# Teaching a Small Helical Binder to Fit YbeY

The most distinctive residue at this site is a histidine on a target helix, part of the conserved metal-binding motif of YbeY, a bacterial endoribonuclease. Around it lie other histidines, an exposed strand and many acidic side chains. The binder was a minibinder of 73 residues.

Target, YbeY: MDIQINYDYRKEDLEKLPLHELTQFVLAREDKPFNTEVSISFVTDEAIAELNERYRHKEGPTDVLSFECDGVDDDLSAMTLAEDPVYELGDVVIAPDVASRQTREFGTTFEEEISLLLVHGLLHLCGYDHIEDDEAEVMEKREAEILEAWSKR

Starting binder: QSAEGSLLFPIIYRRFVRRLMRRARRRGGEIDDEQLRKMQEQAFERAQRLIGKVRLRAEDTERFRRRRRRRRR

Here is the predicted structure of the unmutated complex.
């Protein structure tokens, strides 16, 4: 698996967290193929607010957004010529300053909130959704299962 | 407005540069400045083609956070 983590913001706080290992743990538990590519980017509130406004049409920052890239179209075949195929999962964008504020609301640690946001964003890329309450319960249960298993590794 | 002005563009661009670099290293050759420039040019062009096809896949945790508040309160 190829996991790219872009520490564009708050690198010193985030790079000490086992985010690469956690991402690999999630993708393995969700049966993603070995040739999976994914990116995770940590950005400012202002940066994620621009994405939130552009793609969700909502004003202000949010905590995590996930974006799917079409990695299997004919447009991509020219770059994949004779090379091994890649399963493009997508891109997760996280606002660590939102996570910090959430620690105060829920009485949690920064690592706990970042881990939750990362798992949440990855599960969306894995096909989970929470539009309806039944779907939200399934996704929430899976998030909790993964985080519990992660804590016992 | 511009696809290239999206904050997602550098994220996508860097991902393609990384993929091209990885493939070049697997072939065993050293990457000189000319090859790097060509890879960056390819990654830029690919990012231009793909940025218009990016779709929001995930909603944030806001709905989960609201449910957490209601259950506790």
């Amino acid at each position: 698996m190829d996991i790219q983590i872009n520490y564009d913001y708050r690198k010193e706080d985030l790079e000490k967290l086992p985010l690469h290992e956690l991402t690999q743990f999630v993708l393995a538990r969700e049966d993603k193929p070995f040739n999976t590519e994914v990116s995770i980017s940590f950005v400012t509130d202002e940066a994620i607010a621009e994405l939130n406004e552009r793609y969700r049409h909502k004003e202000g920052p949010t905590d995590v957004l996930s974006f799917e890239c079409d990695g299997v179209d004919d447009d991509l075949s020219a770059m994949t010529l004779a090379e091994d195929p890649v399963y493009e999962l997508g891109d997760v964008v996280i606002a660590p300053d939102v996570a910090s504020r959430q620690t105060r609301e829920f009485g949690t640690t920064f690592e706990e909130e970042i881990s939750l946001l990362l798992v949440h964003g990855l599960l969306h890329l894995c096909g989970y959704d929470h539009i309806e309450d039944d779907e939200a319960e399934v996704m929430e249960k899976r998030e909790a299962e993964i985080l519990e298993a992660w804590s016992k590794r | 407005q511009s696809a290239e002005g999206s904050l997602l563009f550098p994220i996508i661009y860097r991902r393609f540069v990384r993929r091209l670099m990885r493939r070049a290293r697997r072939r065993g050759g050293e990457i000189d400045d000319e090859q790097l420039r060509k890879m960056q040019e390819q990654a830029f062009e690919r990012a231009q083609r793909l940025i218009g096809k990016v779709r929001l896949r995930a909603e944030d945790t806001e709905r989960f956070r609201r449910r957490r508040r209601r259950r506790r309160r």

That histidine is target H120. In the starting model, the binder's helix 3 covered it with F64, and the loop just before that helix reached it through backbone hydrogen bonds. Next door, the binder's only strand paired with the target strand containing S66, F67 and E68. On the other side, helix 1 laid a row of arginines against target acids including D2, D8, E37, E88 and D91, while L7, L8 and I11 covered less polar ground around A47, L51 and Y55.

All of this is computed: the structures are predictions, and each outcome rests on a model's interface score, not on a laboratory assay. In every round, mutations were made to the parent sequence, meaning the best design so far, and the result was compared with it.

## Where helix 3 begins, and helix 2

The first round tried T61Y, at the start of helix 3; binding to the target held steady, per the model, and the parent sequence stayed as it was. T61 had hydrogen-bonded to target D63 and rested on D63 and H120. Y61 kept a backbone hydrogen bond to D63 and the contact with H120, and added L116 and L117. The new nonpolar contacts may have offset the lost side-chain hydrogen bond.

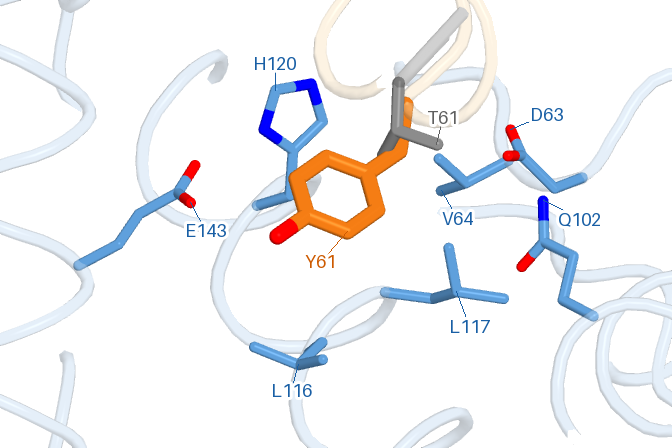
Close-up of T61Y, with the old threonine in gray, the new tyrosine in orange and target residues including D63, L116, L117 and H120 in blue. In every panel, a dashed line is a polar contact in that particular model; the text goes by what most predictions agree on, which may be fewer bonds.

The next mutation was L50Q, on helix 2. Modeling suggested that, upon L50Q, the binder gained affinity for the target, and Q50 was carried forward. L50 had made no steady contact with the target, whereas Q50 hydrogen-bonded to target E88. A polar side chain probably suits this acidic neighbor better than leucine, which cannot form such a bond.

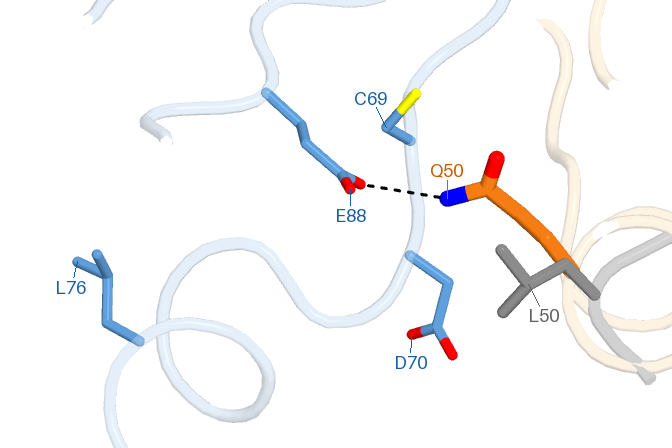
Close-up of L50Q beside target residues C69, D70, L76 and E88.

## The binder's strand

L56V came next, in the strand that runs along the target's own. Put simply, L56V made this binder stick to the target more tightly in the model's estimate, so V56 joined Q50 in the parent sequence. L56 had touched target Y55, R56, L65 and F67; V56 kept all but L65. Nearby, binder S6 gained contacts with R54 and Y55, and R55 gained a salt bridge with D70. The shorter contact list at position 56 does not account for the gain, though a smaller nonpolar side chain may simply fit better here.

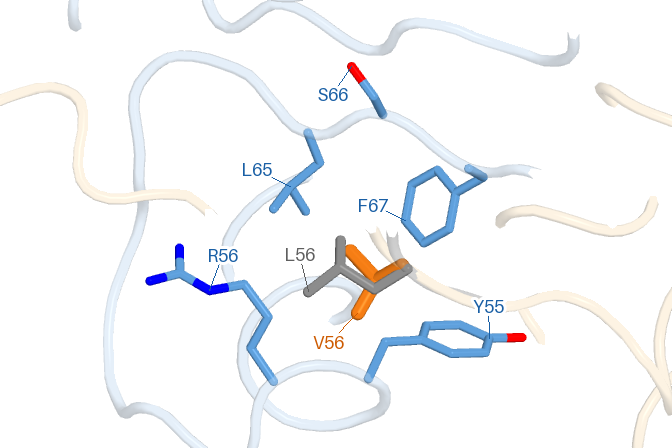
Close-up of L56V against target residues Y55, R56, L65, S66 and F67.

One position earlier in the strand, the mutation was R55K. For the R55K variant, the predicted strength of binding persisted, neither better nor worse than the parent's, and R55 was kept. R55 had paired with target E68 through the backbone and formed a salt bridge with D70. K55 kept the backbone pairing but lost the D70 bridge, while neighboring K53 gained one with D74. Because lysine is also positively charged, it plausibly remained at ease among these acids.

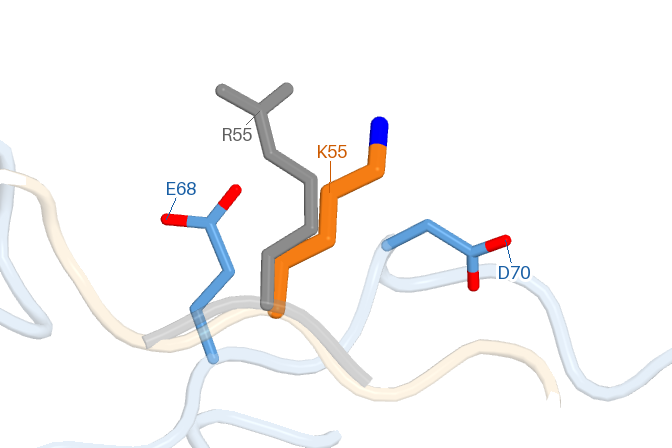
Close-up of R55K with target residues E68 and D70.

## Helix 1 and the outer side of helix 3

R15V changed the middle of helix 1. With R15V, predicted binding came out far weaker than for the parent sequence, and R15 stayed. In the parent, R15 formed salt bridges with target E37 and D91. The model could not settle on a reliable arrangement for the V15 variant, so there are no new contacts to compare. Valine has no charge to offer those two acids, which is a likely reason for the drop.

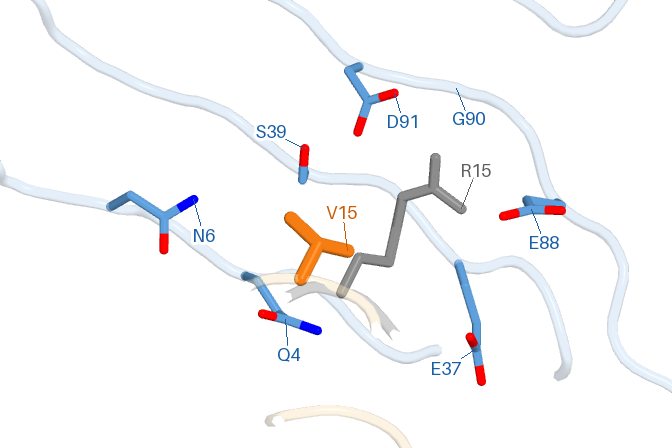
Close-up of R15V near target residues including E37, E88 and D91.

The following round tried R68W, on helix 3; binding to the target held steady, per the model, and R68 was retained. R68 had rested against target L116, while W68 lay against E140 instead. Elsewhere, R23 lost its contact with E83 and R55 its salt bridge with D70. One modest contact replaced another at position 68, which may be why little changed overall.

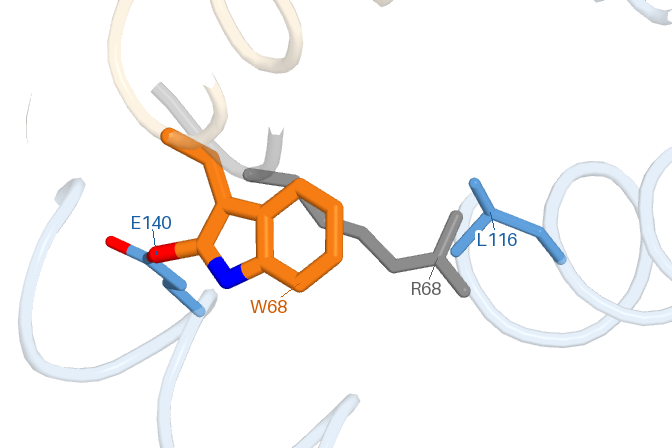
Close-up of R68W with target residues L116 and E140.

F16L returned to helix 1. Modeling suggested that, upon F16L, the binder retained its affinity for the target, and F16 remained in the parent sequence. F16 had only grazed target E88, and L16 made no steady contact at all. With so little interaction there to begin with, exchanging one nonpolar side chain for another probably had little to disturb.

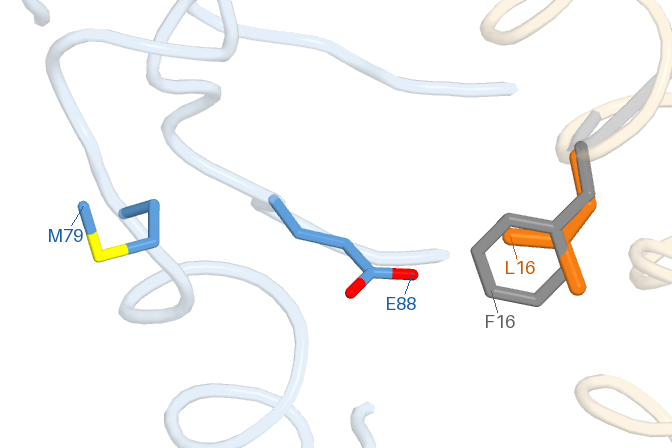
Close-up of F16L near target residues M79 and E88.

## Paired mutations across the interface

Two mutations were then made together: R18Q on helix 1 and R57S in the strand. Put simply, R18Q + R57S made this binder stick to the target just as before, by the model's reckoning, and neither was adopted. Q18 still touched target Q4 but lost R18's salt bridge with D2. S57 kept the backbone pairing with S66 and the contact with H124, but lost R57's salt bridges with E68 and D129. R14 gained a hydrogen bond to N6. The contacts do not explain why losing so many charged interactions cost so little, and the pair cannot show what either mutation did alone.

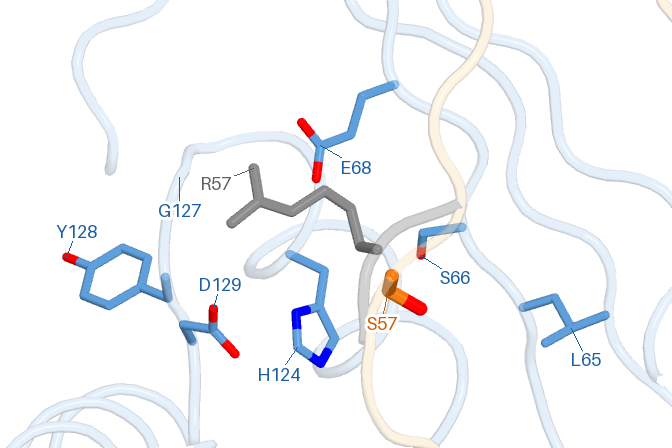
Close-up of the R57S half of the pair, with target residues including S66, E68, H124 and D129.

The next pair was L20F on helix 1 and R71S near the end of helix 3. For the L20F + R71S variant, the predicted strength of binding persisted, and the parent sequence was unchanged. Neither L20 nor F20 made a steady contact with the target. R71 had a salt bridge with target E140, which S71 could not form. Elsewhere, the backbone of E59 gained a hydrogen bond to H130, and the side chain of R63 gained one to the backbone of I131. These gains may have helped to balance the lost charge pair.

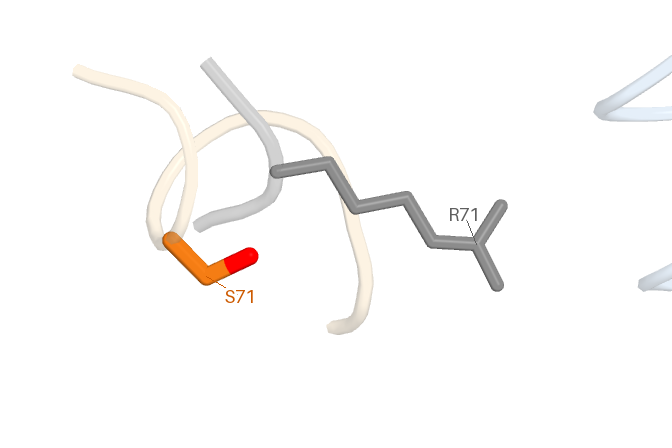
Close-up of R71S, with the old binder laid onto the new pose and no target residue near enough to be drawn.

R23H on helix 1 and F64Y on helix 3 were also tested as a pair. With R23H + F64Y, predicted binding came out about equal to the parent sequence's, so R23 and F64 both stayed. H23 still touched target E83 but lost R23's salt bridge with it and the hydrogen bond to the backbone of D84. Y64 kept F64's contacts with H120 and E140 but not those with H130 and A136. R46 picked up a salt bridge with E83. Tyrosine's aromatic ring may have preserved enough of F64's role, although the pairing leaves this unproven.

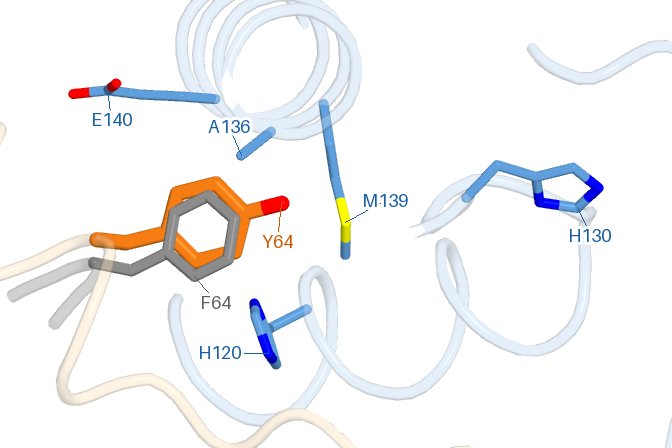
Close-up of F64Y with target residues including H120, H130, A136 and E140.

## Helix 1, the strand and the loop beyond it

R14K, on helix 1, was the next single mutation tried; binding to the target held steady, per the model, and R14 was kept. R14 had touched target N6 and formed a salt bridge with D8. K14 lost the first contact and kept the second. Both side chains are positively charged, so either can plausibly satisfy D8.

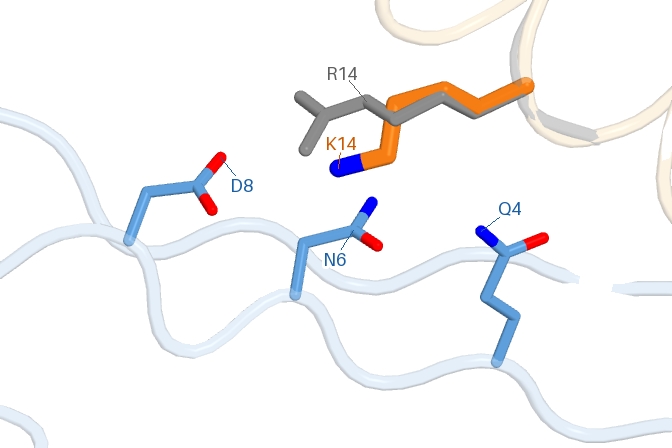
Close-up of R14K with target residues Q4, N6 and D8.

V56Y brought the strand back into play. Modeling suggested that, upon V56Y, the binder lost affinity for the target by a large margin, and V56 stayed. V56 had touched target Y55, R56 and F67, and Y56 kept only the first two. Away from the mutation, R15 lost its salt bridge with E37 and S6 its hydrogen bond to Y55. Tyrosine is much bulkier than valine, and its size was probably hard to accommodate here.

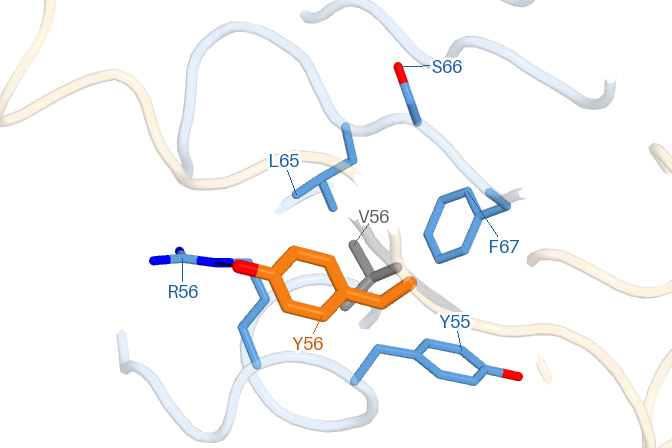
Close-up of V56Y against target residues Y55, R56, L65, S66 and F67.

V56Q tested the same position with a polar side chain. Put simply, V56Q made this binder stick to the target less tightly, the model predicted, and V56 was retained. Of V56's three target neighbors, Q56 kept only Y55, losing R56 and F67. F64 also lost its contacts with H130 and E140. Glutamine's polar end is probably a poor match for a spot where valine had met the nonpolar F67.

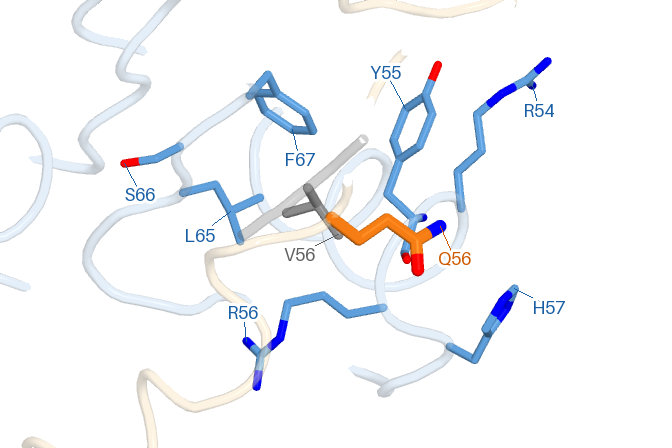
Close-up of V56Q with target residues including Y55, R56, L65 and F67.

Just past the strand, in the loop leading to helix 3, the mutation was A58G. For the A58G variant, the predicted strength of binding persisted, and A58 remained. A58 had come only lightly against target H124 and D129. G58 made a backbone hydrogen bond to R56 instead. Alanine's side chain is already tiny, so removing it probably gave up little.

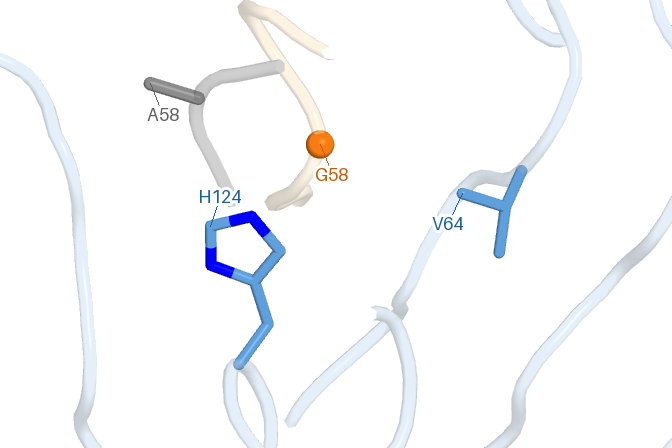
Close-up of A58G, with the old binder laid onto the new pose near target residues V64 and H124.

## Helix 2, the strand and helix 3

R46K on helix 2 and R68L on helix 3 were made together. With R46K + R68L, predicted binding came out about equal to the parent sequence's, and neither mutation was carried forward. R46 had formed salt bridges with target D74 and E88, whereas K46 made no steady contact. L68 exchanged R68's contact with L116 for one with E140. The contacts do not show what made up for the lost salt bridges, and the two effects cannot be separated.

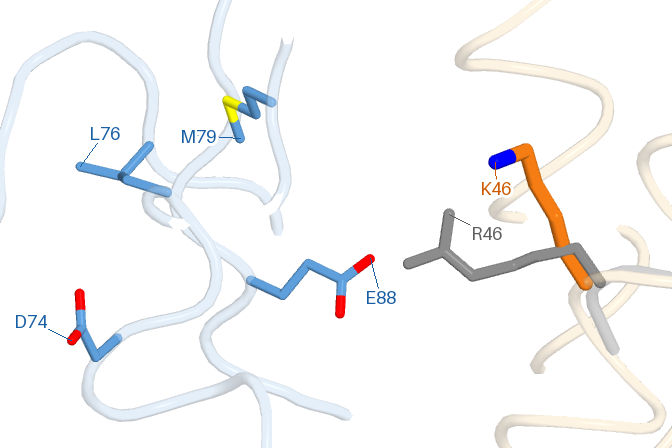
Close-up of R46K with target residues D74, L76, M79 and E88.

The strand's R57 was then changed on its own. The round tried R57M; binding to the target dropped, per the model, and R57 stayed. M57 kept the backbone pairing with target S66 and still touched S66 and E68. It lost the salt bridges with E68 and D129 and the hydrogen bond to the backbone of H124. Missing charge alone is not a full explanation, since the earlier pair containing R57S lacked it too and held level. A nonpolar side chain beside charged E68 may be part of the problem.

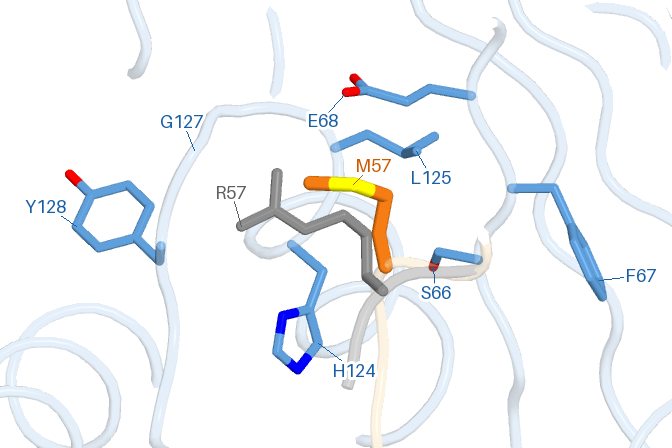
Close-up of R57M with target residues including S66, E68, H124 and G127.

R46L gave helix 2 a nonpolar side chain at position 46. Modeling suggested that, upon R46L, the binder retained its affinity for the target, and R46 was kept. L46 gave up the salt bridges with target D74 and E88 and settled against L76. R22 gained a salt bridge with D84, and R68 gained one with E113. A nonpolar contact with L76 may have partly replaced the lost charge pairs.

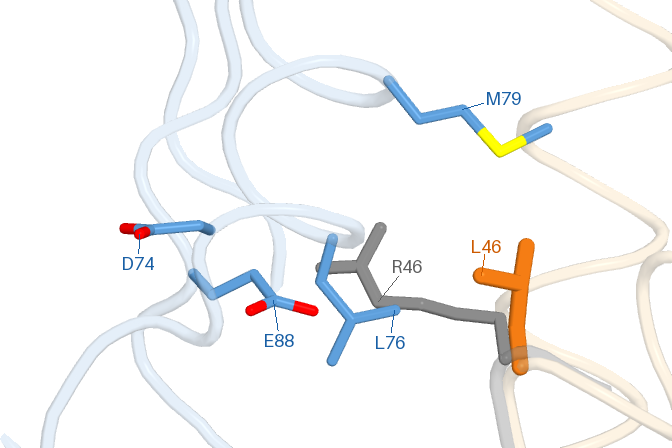
Close-up of R46L with target residues D74, L76, M79 and E88.

T61V and F64R changed two neighboring positions on helix 3 at once. Put simply, T61V + F64R made this binder stick to the target more tightly, according to the model, and both entered the parent sequence. V61 still touched target D63 but lost T61's hydrogen bond to it. R64 kept F64's contact with H120, lost H130, A136 and E140, and formed a salt bridge with D63. R65 also gained a salt bridge with E105. Placing a positive charge by D63 may have helped, but no variant separated the two mutations, so the credit stays shared.

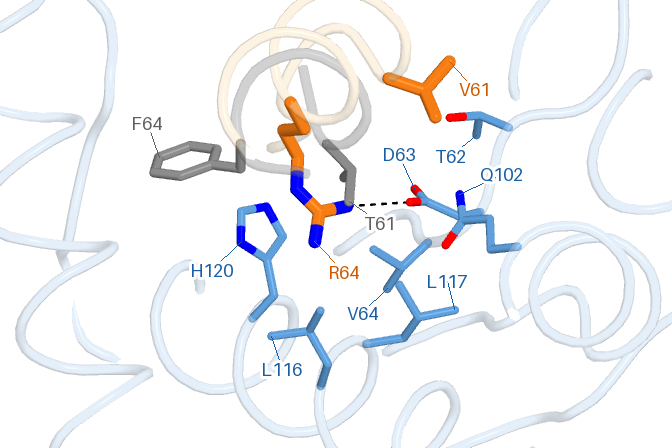
Close-up of T61V + F64R with target residues including D63, L116, L117 and H120.

## Helix 1 at position 15

R15Y placed an aromatic side chain where R15 meets target E37 and D91. For the R15Y variant, the predicted strength of binding shrank greatly, and R15 was kept. Once more the model found no dependable arrangement, so there are no new contacts to describe. Tyrosine is far larger than valine but likewise lacks arginine's positive charge, so the missing charge is an explanation that fits both variants.

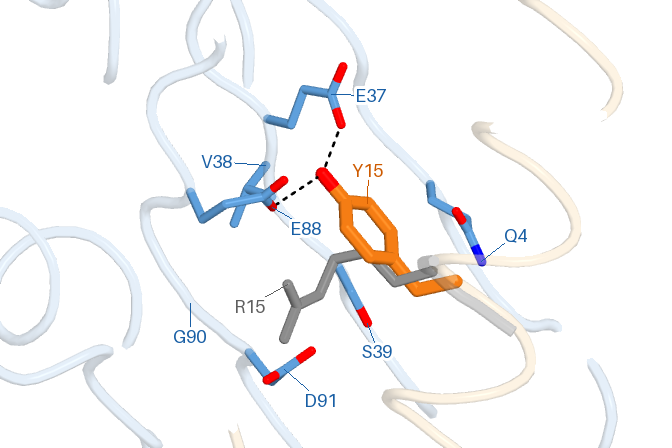
Close-up of R15Y with target residues including E37, E88, G90 and D91.

## The finished binder

The best design carried L50Q, L56V, T61V and F64R, and its predicted binding was far stronger than the starting design's.

Final binder: QSAEGSLLFPIIYRRFVRRLMRRARRRGGEIDDEQLRKMQEQAFERAQRQIGKVRVRAEDVERRRRRRRRRRR

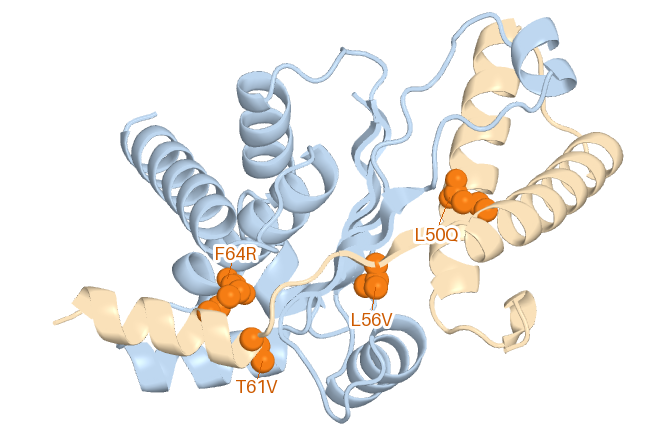
The whole final complex, with the target in pale blue, the binder in pale orange and the side chains that differ from the start shown as orange spheres.

## What this target wants from a binder

The predictions favor a binder that answers YbeY's acidic surface with positive charge and saves compact, nonpolar side chains for the strand. Position 15 on helix 1 is the clearest case. Arginine there meets target E37 and D91, and both uncharged replacements, one small and one large, were predicted to be far worse. At position 14, lysine served as well as arginine opposite D8, so charge seems to matter more there than the exact side chain.

In the strand, position 56 favors a small nonpolar residue facing Y55, R56 and F67. Valine was predicted to be better than leucine, while glutamine was worse and tyrosine far worse. Bulk and polarity are both best avoided there. Position 55 tolerated either positively charged residue. At position 57, arginine is the safer choice and methionine is best avoided; serine was seen only alongside R18Q, so its own effect is unknown.

On helix 2, position 50 favors a polar side chain that can hydrogen-bond to E88, although glutamine was the only replacement tried. Position 46 looks permissive: leucine held level alone, as did lysine in a pair. Positions 16 and 58 also accepted small changes, which fits their slight contact with the target.

At the start of helix 3, valine at 61 with arginine at 64 was favored near D63 and H120, but only as a pair. Tyrosine at 61 made no clear difference. Farther along, position 68 accepted tryptophan alone and leucine in a pair, so it offers room for variation. The broad lesson is to keep R15 in place, keep position 56 small and nonpolar, and look for unanswered acids where a polar or positively charged side chain could reach.